# Changing a nanobody's loops against a bacterial deaminase-reductase domain

A tryptophan set in a loop made mostly of glycines is the most distinctive residue of this site, which also takes in helices carrying leucines and charged side chains. The target is a bacterial bifunctional deaminase-reductase C-terminal domain-containing protein, and the binder is a nanobody (VHH).

Target sequence: MGKVISGISMSLDGFVTGPNVTRERQLGDGGELLHRWLTEPEPEDEALLKRMGAGAGAILMGRRSYDLAEGDGGWGDGGPAGPLPCFVLTHHAPDPATVRAPVFTFVTDGIASAVAQAKAAAGDGVVGVHGASAARQCLAAGLLDEIQIHLAPVLLGAGTGLFEHLGGPVELERTEAIATGNATHLRFRIVR

Starting nanobody: EVQLVESGGGLVQPGGSLRLSCAASGFSFDVFNMYWVRQAPGKGLEWVSEIHPDGVNKKYPQSVRGRFTISRDNAKNTLYLQMNSLRPEDTAVYYCAKGLGPFFSNRNPNSLGVRGQGTLVTVSS

Computed backbone of the complex, before any changes:
């Protein structure tokens, strides 16, 4: 049975983007600093990327994440992970999006349906959750199995927080920690 | 020490063809999406093509679809762009760019952090 895992780069002060996110600056002001482990990778950063790629079976994302990449050339013939099935949680399916790339399925009946469909498509593979909104919904519904944080050595001071407005504390078990020059990679299992 | 060195640019007549190459070093080439972007004189950067590590998943904007073909040779750490049926509006400096990883298929050229020095393509009648 595949796991539902959220992986994201984050500043030391808890932001996954800087302020002023736009289509032109998808990580907001200063947010490119969160991705230095990707732009200037070390061997352990690359090894982690390979493990993530080899284990992935499907993608789950929110509508906002989908819309930010839409436009001329947008998603093209595939999705954020190439040919992997990608499920977009939304209230209303877009008319032209069902024609642009066959990997996308738009789910309008809630997070539980989206996760169930993604797991079925992934088989034994991981369902990768993209974006803070989808991750929050998975967590709130008790459907998130793991959180992976690529902790960048930067303070952004403002931006989008990863898990704001939780109803109370959520306990985590750290299962892995790997330090490289540009990130501390952390893996947590959610304690239920 | 990511290095990307483009070559193969030059002067060509409309309707002609060119093949660009990009030699990559300083990273595990087969892990990352690779891109071509271009900048026409006095214009902003424009995304031209994307290819995933498998060498099969390829993407193009409408402006070049059917005329340009991206490819990669992971054994030689080399990215290619075959440009056919060239038009004057294809005149630009073409840059090879490294993506952020297999799950970061975002083709906004301002989000691509690492690119080479570029190679000039001039299409002139």
């Amino acid at each position: 049975m595949g796991k539902v895992i959220s992986g994201i780069s984050m500043s030391l002060d808890g932001f996954v983007t800087g302020p002023n996110v736009t289509r032109e600056r998808q990580l907001g002001d200063g947010g490119e600093l969160l991705h230095r482990w990707l732009t200037e990778p070390e061997p352990e950063d690359e090894a982690l990327l390979k493990r993530m790629g080899a284990g992935a079976g499907a993608i789950l994302m929110g509508r906002r994440s989908y819309d930010l990449a839409e436009g001329d050339g947008g998603w093209g013939d595939g999705g954020p992970a190439g040919p992997l099935p990608c499920f977009v949680l939304t209230h209303h399916a877009p008319d032209p999006a069902t024609v642009r790339a066959p990997v996308f399925t738009f789910v309008t009946d809630g997070i539980a349906s989206a996760v169930a469909q993604a797991k079925a498509a992934a088989g034994d593979g991981v369902v990768g959750v993209h974006g803070a909104s989808a991750a929050r919904q998975c967590l709130a519904a008790g459907l998130l199995d793991e959180i992976q944080i690529h902790l960048a050595p930067v303070l952004l001071g403002a931006g989008t927080g990863l898990f704001e407005h939780l109803g109370g504390p959520v306990e985590l078990e750290r299962t892995e920690a790997i330090a490289t020059g540009n990130a501390t990679h952390l893996r947590f299992r959610i304690v239920r | 020490e990511v290095q990307l060195v483009e070559s193969g640019g030059g002067l060509v007549q409309p309707g002609g063809s060119l093949r660009l190459s990009c030699a990559a070093s300083g990273f595990s080439f087969d892990v990352f999406n690779m891109y071509w972007v271009r900048q026409a004189p006095g214009k902003g950067l424009e995304w031209v093509s994307e290819i995933h590590p498998d060498g099969v998943n390829k993407k193009y904007p409408q402006s070049v679809r059917g005329r340009f073909t991206i490819s990669r040779d992971n054994a030689k750490n080399t990215l290619y762009l075959q440009m056919n049926s060239l038009r004057p509006e294809d005149t630009a400096v073409y840059y090879c760019a490294k993506g952020l990883g297999p799950f970061f298929s975002n083709r906004n050229p301002n989000s691509l952090g690492v690119r080479g020095q570029g190679t000039l393509v001039t299409v002139s009648s």

Numbering runs sequentially along each chain, without an antibody scheme. Every structure and binding outcome here is a computer prediction, with nothing measured at the bench. Each mutant is built on and compared with the reference, meaning the best design so far, and all changes are in the binder.

## Mutant 1: N108->S

N108 in CDR3 hydrogen-bonds to the backbone of target R23. With serine there, the modelled interaction is essentially unchanged, and the starting design remains the reference.

S108 only grazes target E24, and binder N106 loses its hydrogen bond to target Q26. Those two bonds probably contribute little, as often happens where water can substitute.

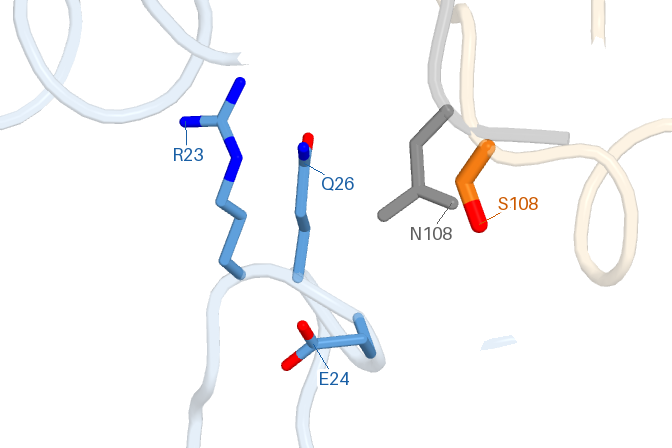
N108->S beside target R23, E24 and Q26, with the old side chain gray, the new one orange and target residues blue. Only one of the repeated predictions is pictured each time, with dashes for its possible hydrogen bonds; the discussion ignores those that don't recur across predictions.

## Mutant 2: F27->L

F27 in CDR1 lightly brushes target P41 and E46. The modelled interaction gets weaker, so the change is dropped.

L27 brushes only E46, while contacts shift as far away as CDR2 and CDR3. Its direct contacts hardly explain the loss, though the ring may help shape CDR1.

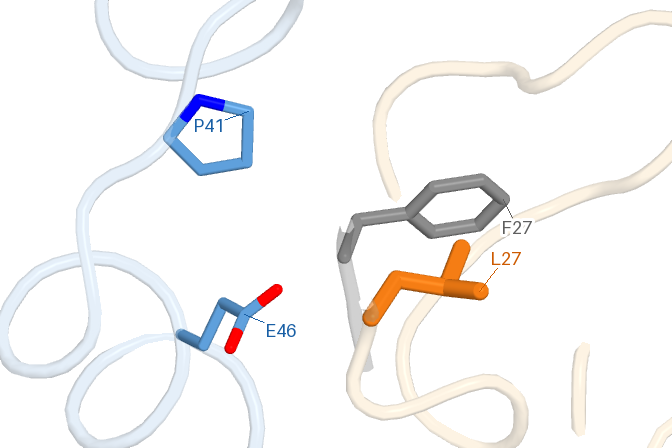
F27->L near target P41 and E46.

## Mutant 3: S28->T + D30->G + N57->E + L100->I

In CDR1, S28 hydrogen-bonds to target E46 and D30 forms a salt bridge with target K50. N57 in CDR2 grazes target P83, and L100 in CDR3 rests against target H35 and L38. Together the changes weaken the modelled interaction, and none is kept.

T28 retains the hydrogen bonds and E57 still grazes P83, but glycine removes the salt bridge and I100 loses H35. Either loss could be responsible.

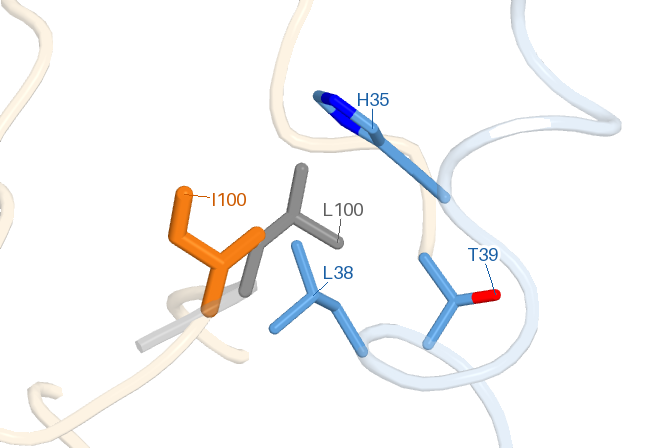
L100->I beside target H35, L38 and T39.

## Mutant 4: S28->I + D30->K + L100->K + N110->D

Binder S28, D30 and L100 have the partners just described, and N110 in CDR3 skims target E24. Here the modelled interaction gets much weaker, leaving the reference in place.

No reliable binding arrangement emerges, so new contacts cannot be read. Plausibly one lysine repels target K50 and the other puts charge against hydrophobic target L38.

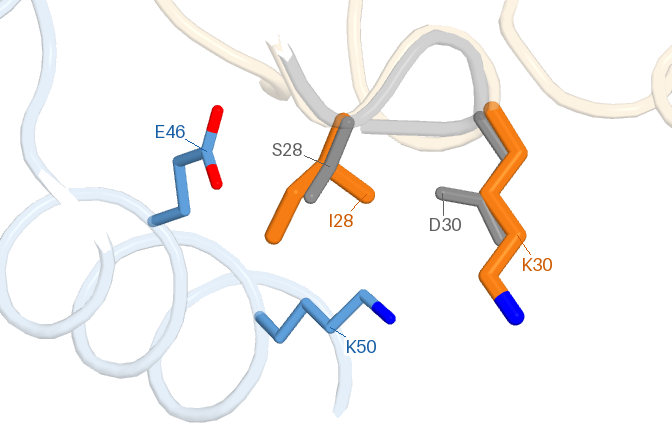
S28->I + D30->K near target E46 and K50, with the mutant overlaid on the reference pose.

## Mutant 5: S28->A + N57->T + L100->W + N106->I

Binder S28, N57 and L100 again start at target E46, P83 and the H35/L38 pair, respectively, while N106 in CDR3 hydrogen-bonds to target Q26. The modelled interaction gets stronger, and all four changes enter the reference.

W100 spreads across target L27, H35, L38 and T39. A28 keeps the backbone hydrogen bond to target E46, T57 settles against target G82, and I106 has no lasting partner. The broad indole ring looks well suited to this patch, although this mutant alone cannot assign credit.

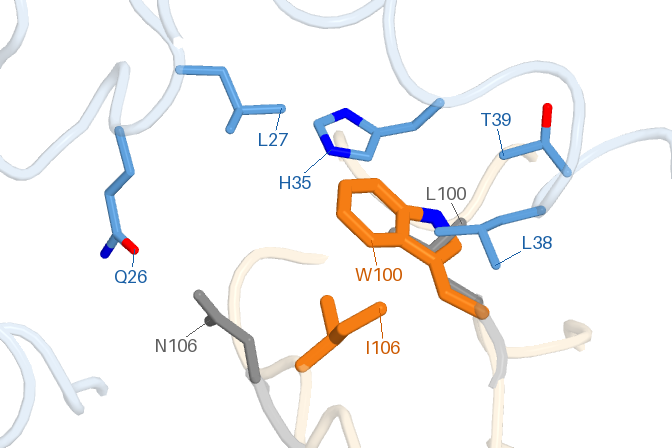
L100->W + N106->I among target Q26, L27, H35, L38 and T39.

## Mutant 6: D30->G + V31->L + D54->P + N108->Y

D30 pairs with target K50, and its neighbor V31 lies against target L49 and K50. D54 in CDR2 grazes target P83, while N108 now bonds to the backbone of target E24. The result is a weaker modelled interaction, and the set is discarded.

Y108 hydrogen-bonds to target R23 and also contacts E24 and Q26. However, the salt bridge disappears, L31 trades target L49 for E46, and P54 has no steady contact. The CDR1 losses or proline's backbone restriction may outweigh the tyrosine's gains.

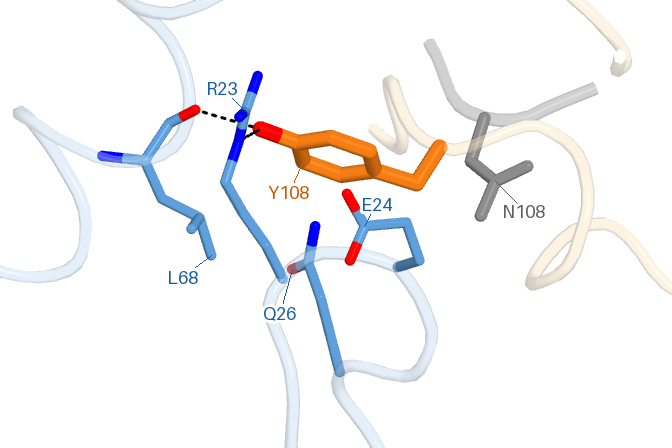
N108->Y with target R23, E24, Q26 and L68.

## Mutant 7: F32->Y + W100->L + P102->F + R107->P

F32 in CDR1 sits against target P41, E46 and L49. In CDR3, W100 covers the patch around target L38, P102 skims target L49, P80 and A81, and R107 bonds to the backbone of target G74. The modelled interaction weakens, so the reference stands.

Y32 adds a hydrogen bond to target E46, but L100 holds only L38 and P107 loses contact. F102 reaches target G53 and A81 just as binder F103 gives them up, suggesting that the new ring partly displaces its neighbor.

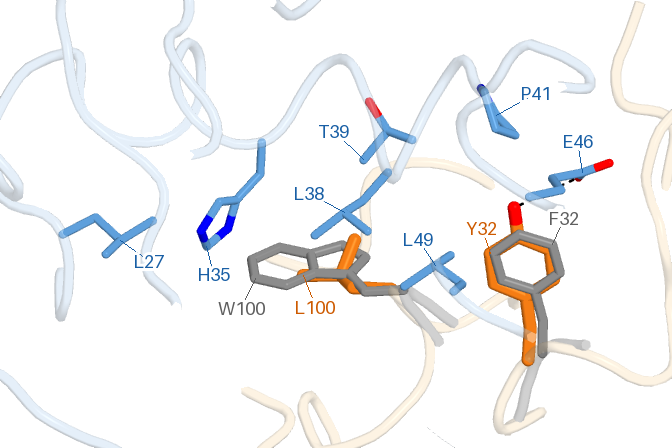
F32->Y + W100->L with target L27, H35, L38, T39, P41, E46 and L49.

## Mutant 8: V31->D

V31 in CDR1 touches L49 and K50 on a target helix. Aspartate makes the modelled interaction much weaker and is rejected.

The prediction no longer settles on a dependable complex. Although target K50 might seem to invite an acid, valine probably uses the nonpolar surface of L49 and the lysine's stem, where stripping water from a carboxylate would be costly.

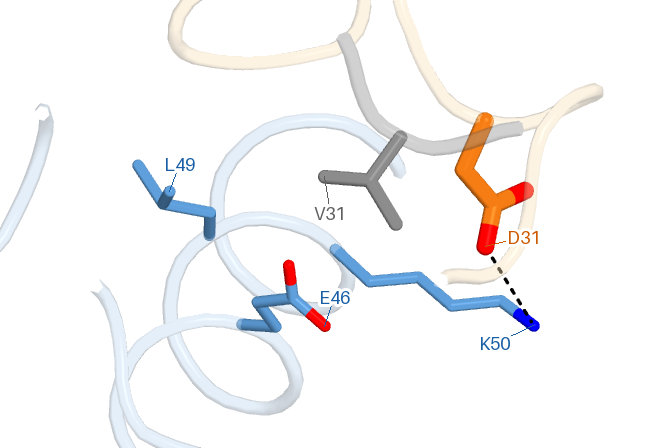
V31->D beside target E46, L49 and K50.

## Mutant 9: F32->L + P102->V + R107->Y + N108->Y

Binder F32 contacts target P41, E46 and L49, and P102 grazes target L49, P80 and A81. R107 and N108 bond to the target backbone at G74 and E24. A far weaker modelled interaction follows, and nothing carries forward.

The nanobody's placement is too uncertain to interpret. Losing the ring at 32 or arginine's hydrogen-bond donors could matter, but the effects cannot be separated.

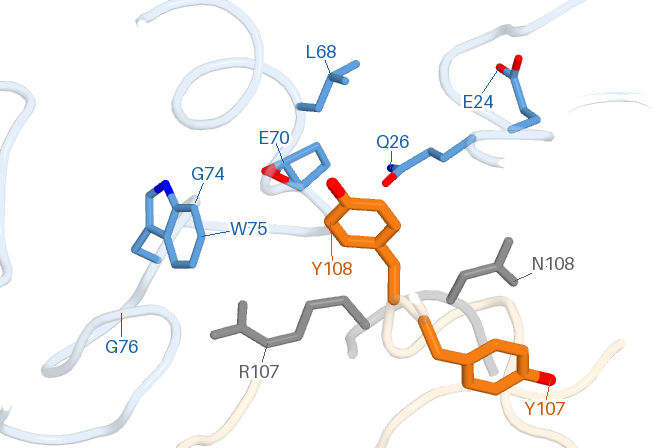
R107->Y + N108->Y superimposed on the reference pose, near target E24, Q26, L68, E70 and G74 to G76.

## Mutant 10: A28->R

A28 in CDR1 nestles against target E46 and bonds to it through the binder backbone. With arginine, the modelled interaction gets much weaker, so alanine stays.

R28 preserves both contacts but also reaches target K50, bringing two positive charges together. Repulsion is the likely problem, despite the attractive-looking glutamate nearby.

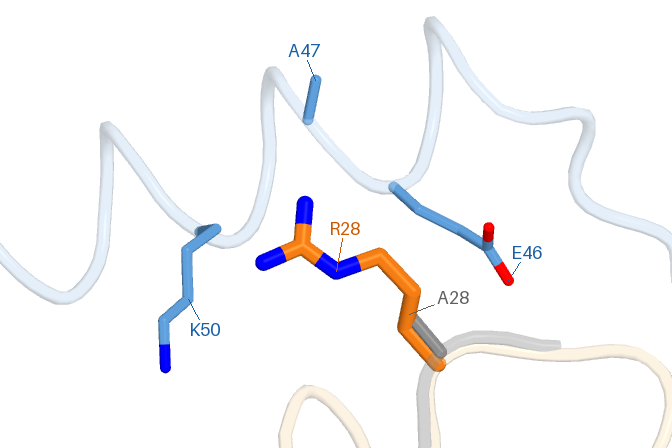
A28->R next to target E46, A47 and K50.

## Mutant 11: V31->F + F103->L + F104->W + S105->R

V31 meets target L49 and K50. In CDR3, F103 lies on target M52, G53, A56 and A81, F104 touches target L38, and S105 brushes target W75 and P80. This combination gives a weaker modelled interaction and is set aside.

R105 bonds to the target backbone at W75, G78 and G79, and W104 adds target L49 and M52. Yet L103 loses A81, and although F31 keeps its partners, CDR1 loses the K50 salt bridge and some packing at target E46 and P41. The added bulk may unseat that loop.

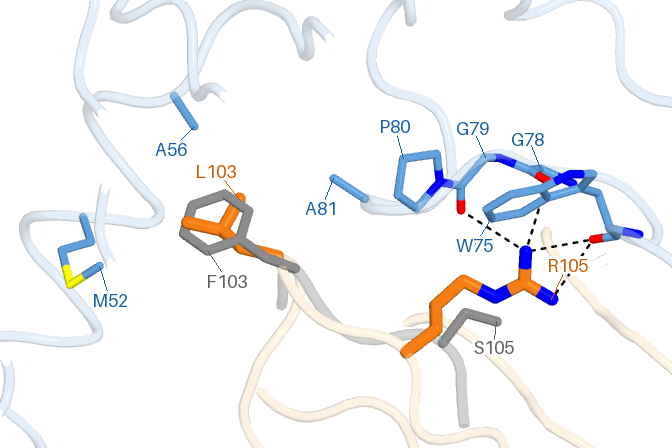
F103->L + S105->R among target M52, A56, W75 and G78 to A81.

## Mutant 12: S111->L

S111 in CDR3 has no consistent contact with the target. Leucine strengthens the modelled interaction, making this mutant the reference.

L111 reaches target L27, which binder W100 also touches, and R107 gains a bond to the backbone of target A69. The leucine probably extends an existing hydrophobic cluster without sacrificing a useful contact.

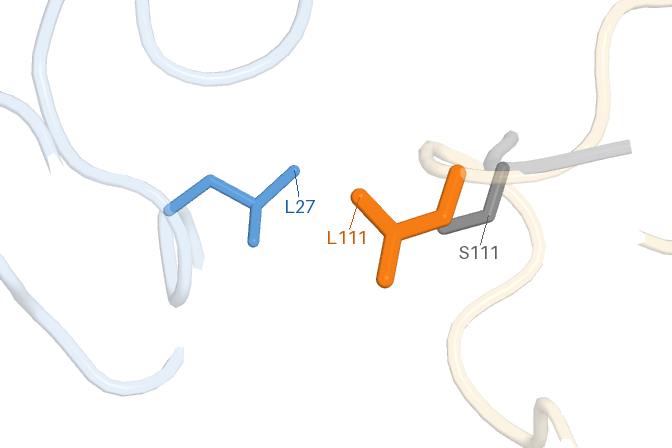
S111->L beside target L27.

## Mutant 13: F27->L + K98->R + F103->S + S105->T

F27 grazes target E46, while K98 in CDR3 bonds to the backbone of target L38 and leans on T39. F103 covers target M52, G53, A56 and A81, and S105 skims the target's W75 loop. The modelled interaction becomes far weaker, and the reference is retained.

There is no trustworthy docked structure to inspect. Replacing F103 with a small polar residue is a natural suspect, but F27->L was already unfavorable alone, and the other changes may contribute.

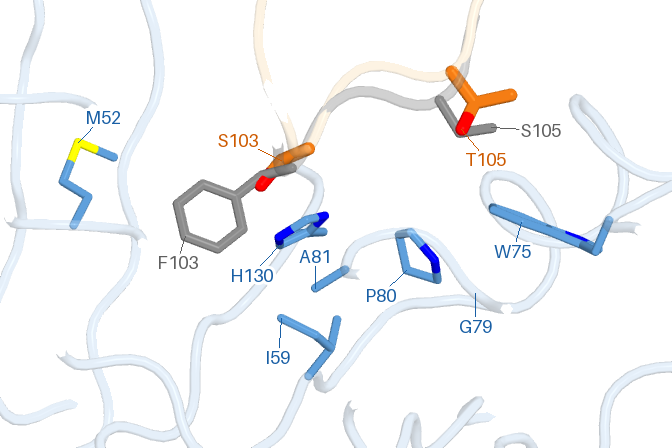
F103->S + S105->T with target M52, I59, W75, G79 to A81 and H130.

## Mutant 14: K59->Q

K59 in CDR2 lies against target W75 and bonds to the backbone of target G79. The modelled interaction holds about level, so lysine is kept.

Q59 bonds instead to the target backbone at D77 and G78, and binder R65 gains a salt bridge with D77. Contacts with target A69, D72 and G82 are lost elsewhere. This glycine-rich region seems to accept alternative polar networks of similar value.

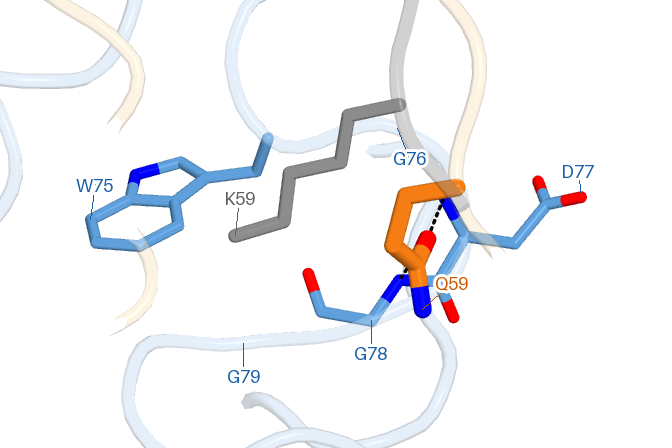
K59->Q along target W75, G76, D77, G78 and G79.

## Mutant 15: W100->L

W100 in CDR3 spans target L27, H35, L38 and T39. Restoring the original leucine makes the modelled interaction weaker, so tryptophan remains.

L100 keeps the helix contacts but falls short of target L27, and binder R107 loses its bond to target A69. This single change shows that tryptophan helps in this background, probably by bridging the helix and L27.

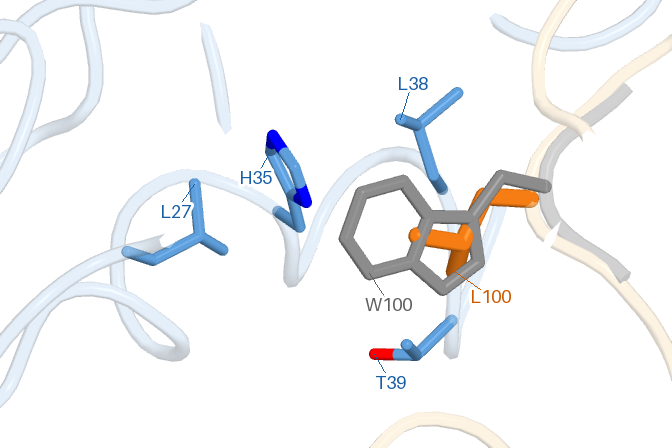
W100->L against target L27, H35, L38 and T39.

## The resulting design

The best design overall is mutant 12, which differs from the start by S28->A + N57->T + L100->W + N106->I + S111->L. Its modelled interaction is much stronger than the starting nanobody's, and its interface is predicted with confidence.

Final sequence: EVQLVESGGGLVQPGGSLRLSCAASGFAFDVFNMYWVRQAPGKGLEWVSEIHPDGVTKKYPQSVRGRFTISRDNAKNTLYLQMNSLRPEDTAVYYCAKGWGPFFSIRNPNLLGVRGQGTLVTVSS

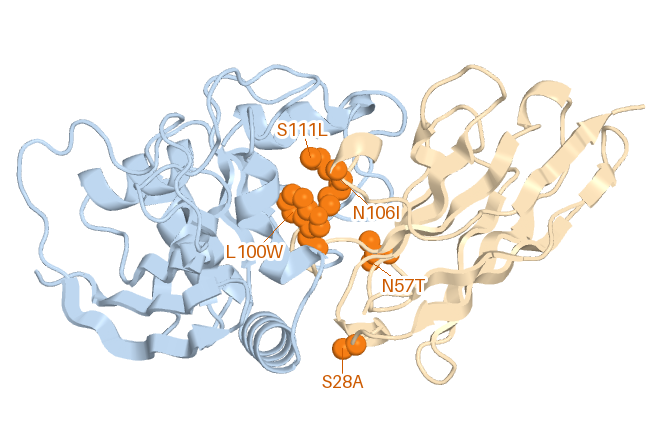
The whole final complex, with the target pale blue, the binder pale orange and side chains that differ from the start as orange spheres.

## What this target wants from a binder

The predictions favor hydrophobic coverage of target L27, H35, L38 and T39, with tryptophan at binder position 100 and leucine at 111. Along the target helix carrying E46, L49 and K50, they favor a small residue at 28, nonpolar valine at 31 and a retained phenylalanine at 27. Each of these preferences has support from a single change.

Binder F32, F103 and F104 provide further aromatic packing, while K98 and R107 donate hydrogen bonds to the target backbone. Keeping them is consistent with the predictions, though they were only changed in groups. Position 59 accepts lysine or glutamine, and 108 accepts asparagine or serine.

The predictions disfavor arginine at 28 near target K50, an acid at 31, and shrinking the rings at 27 or 100 to leucine. They also disfavor the combinations that gain contacts elsewhere while loosening CDR1's fit against its helix.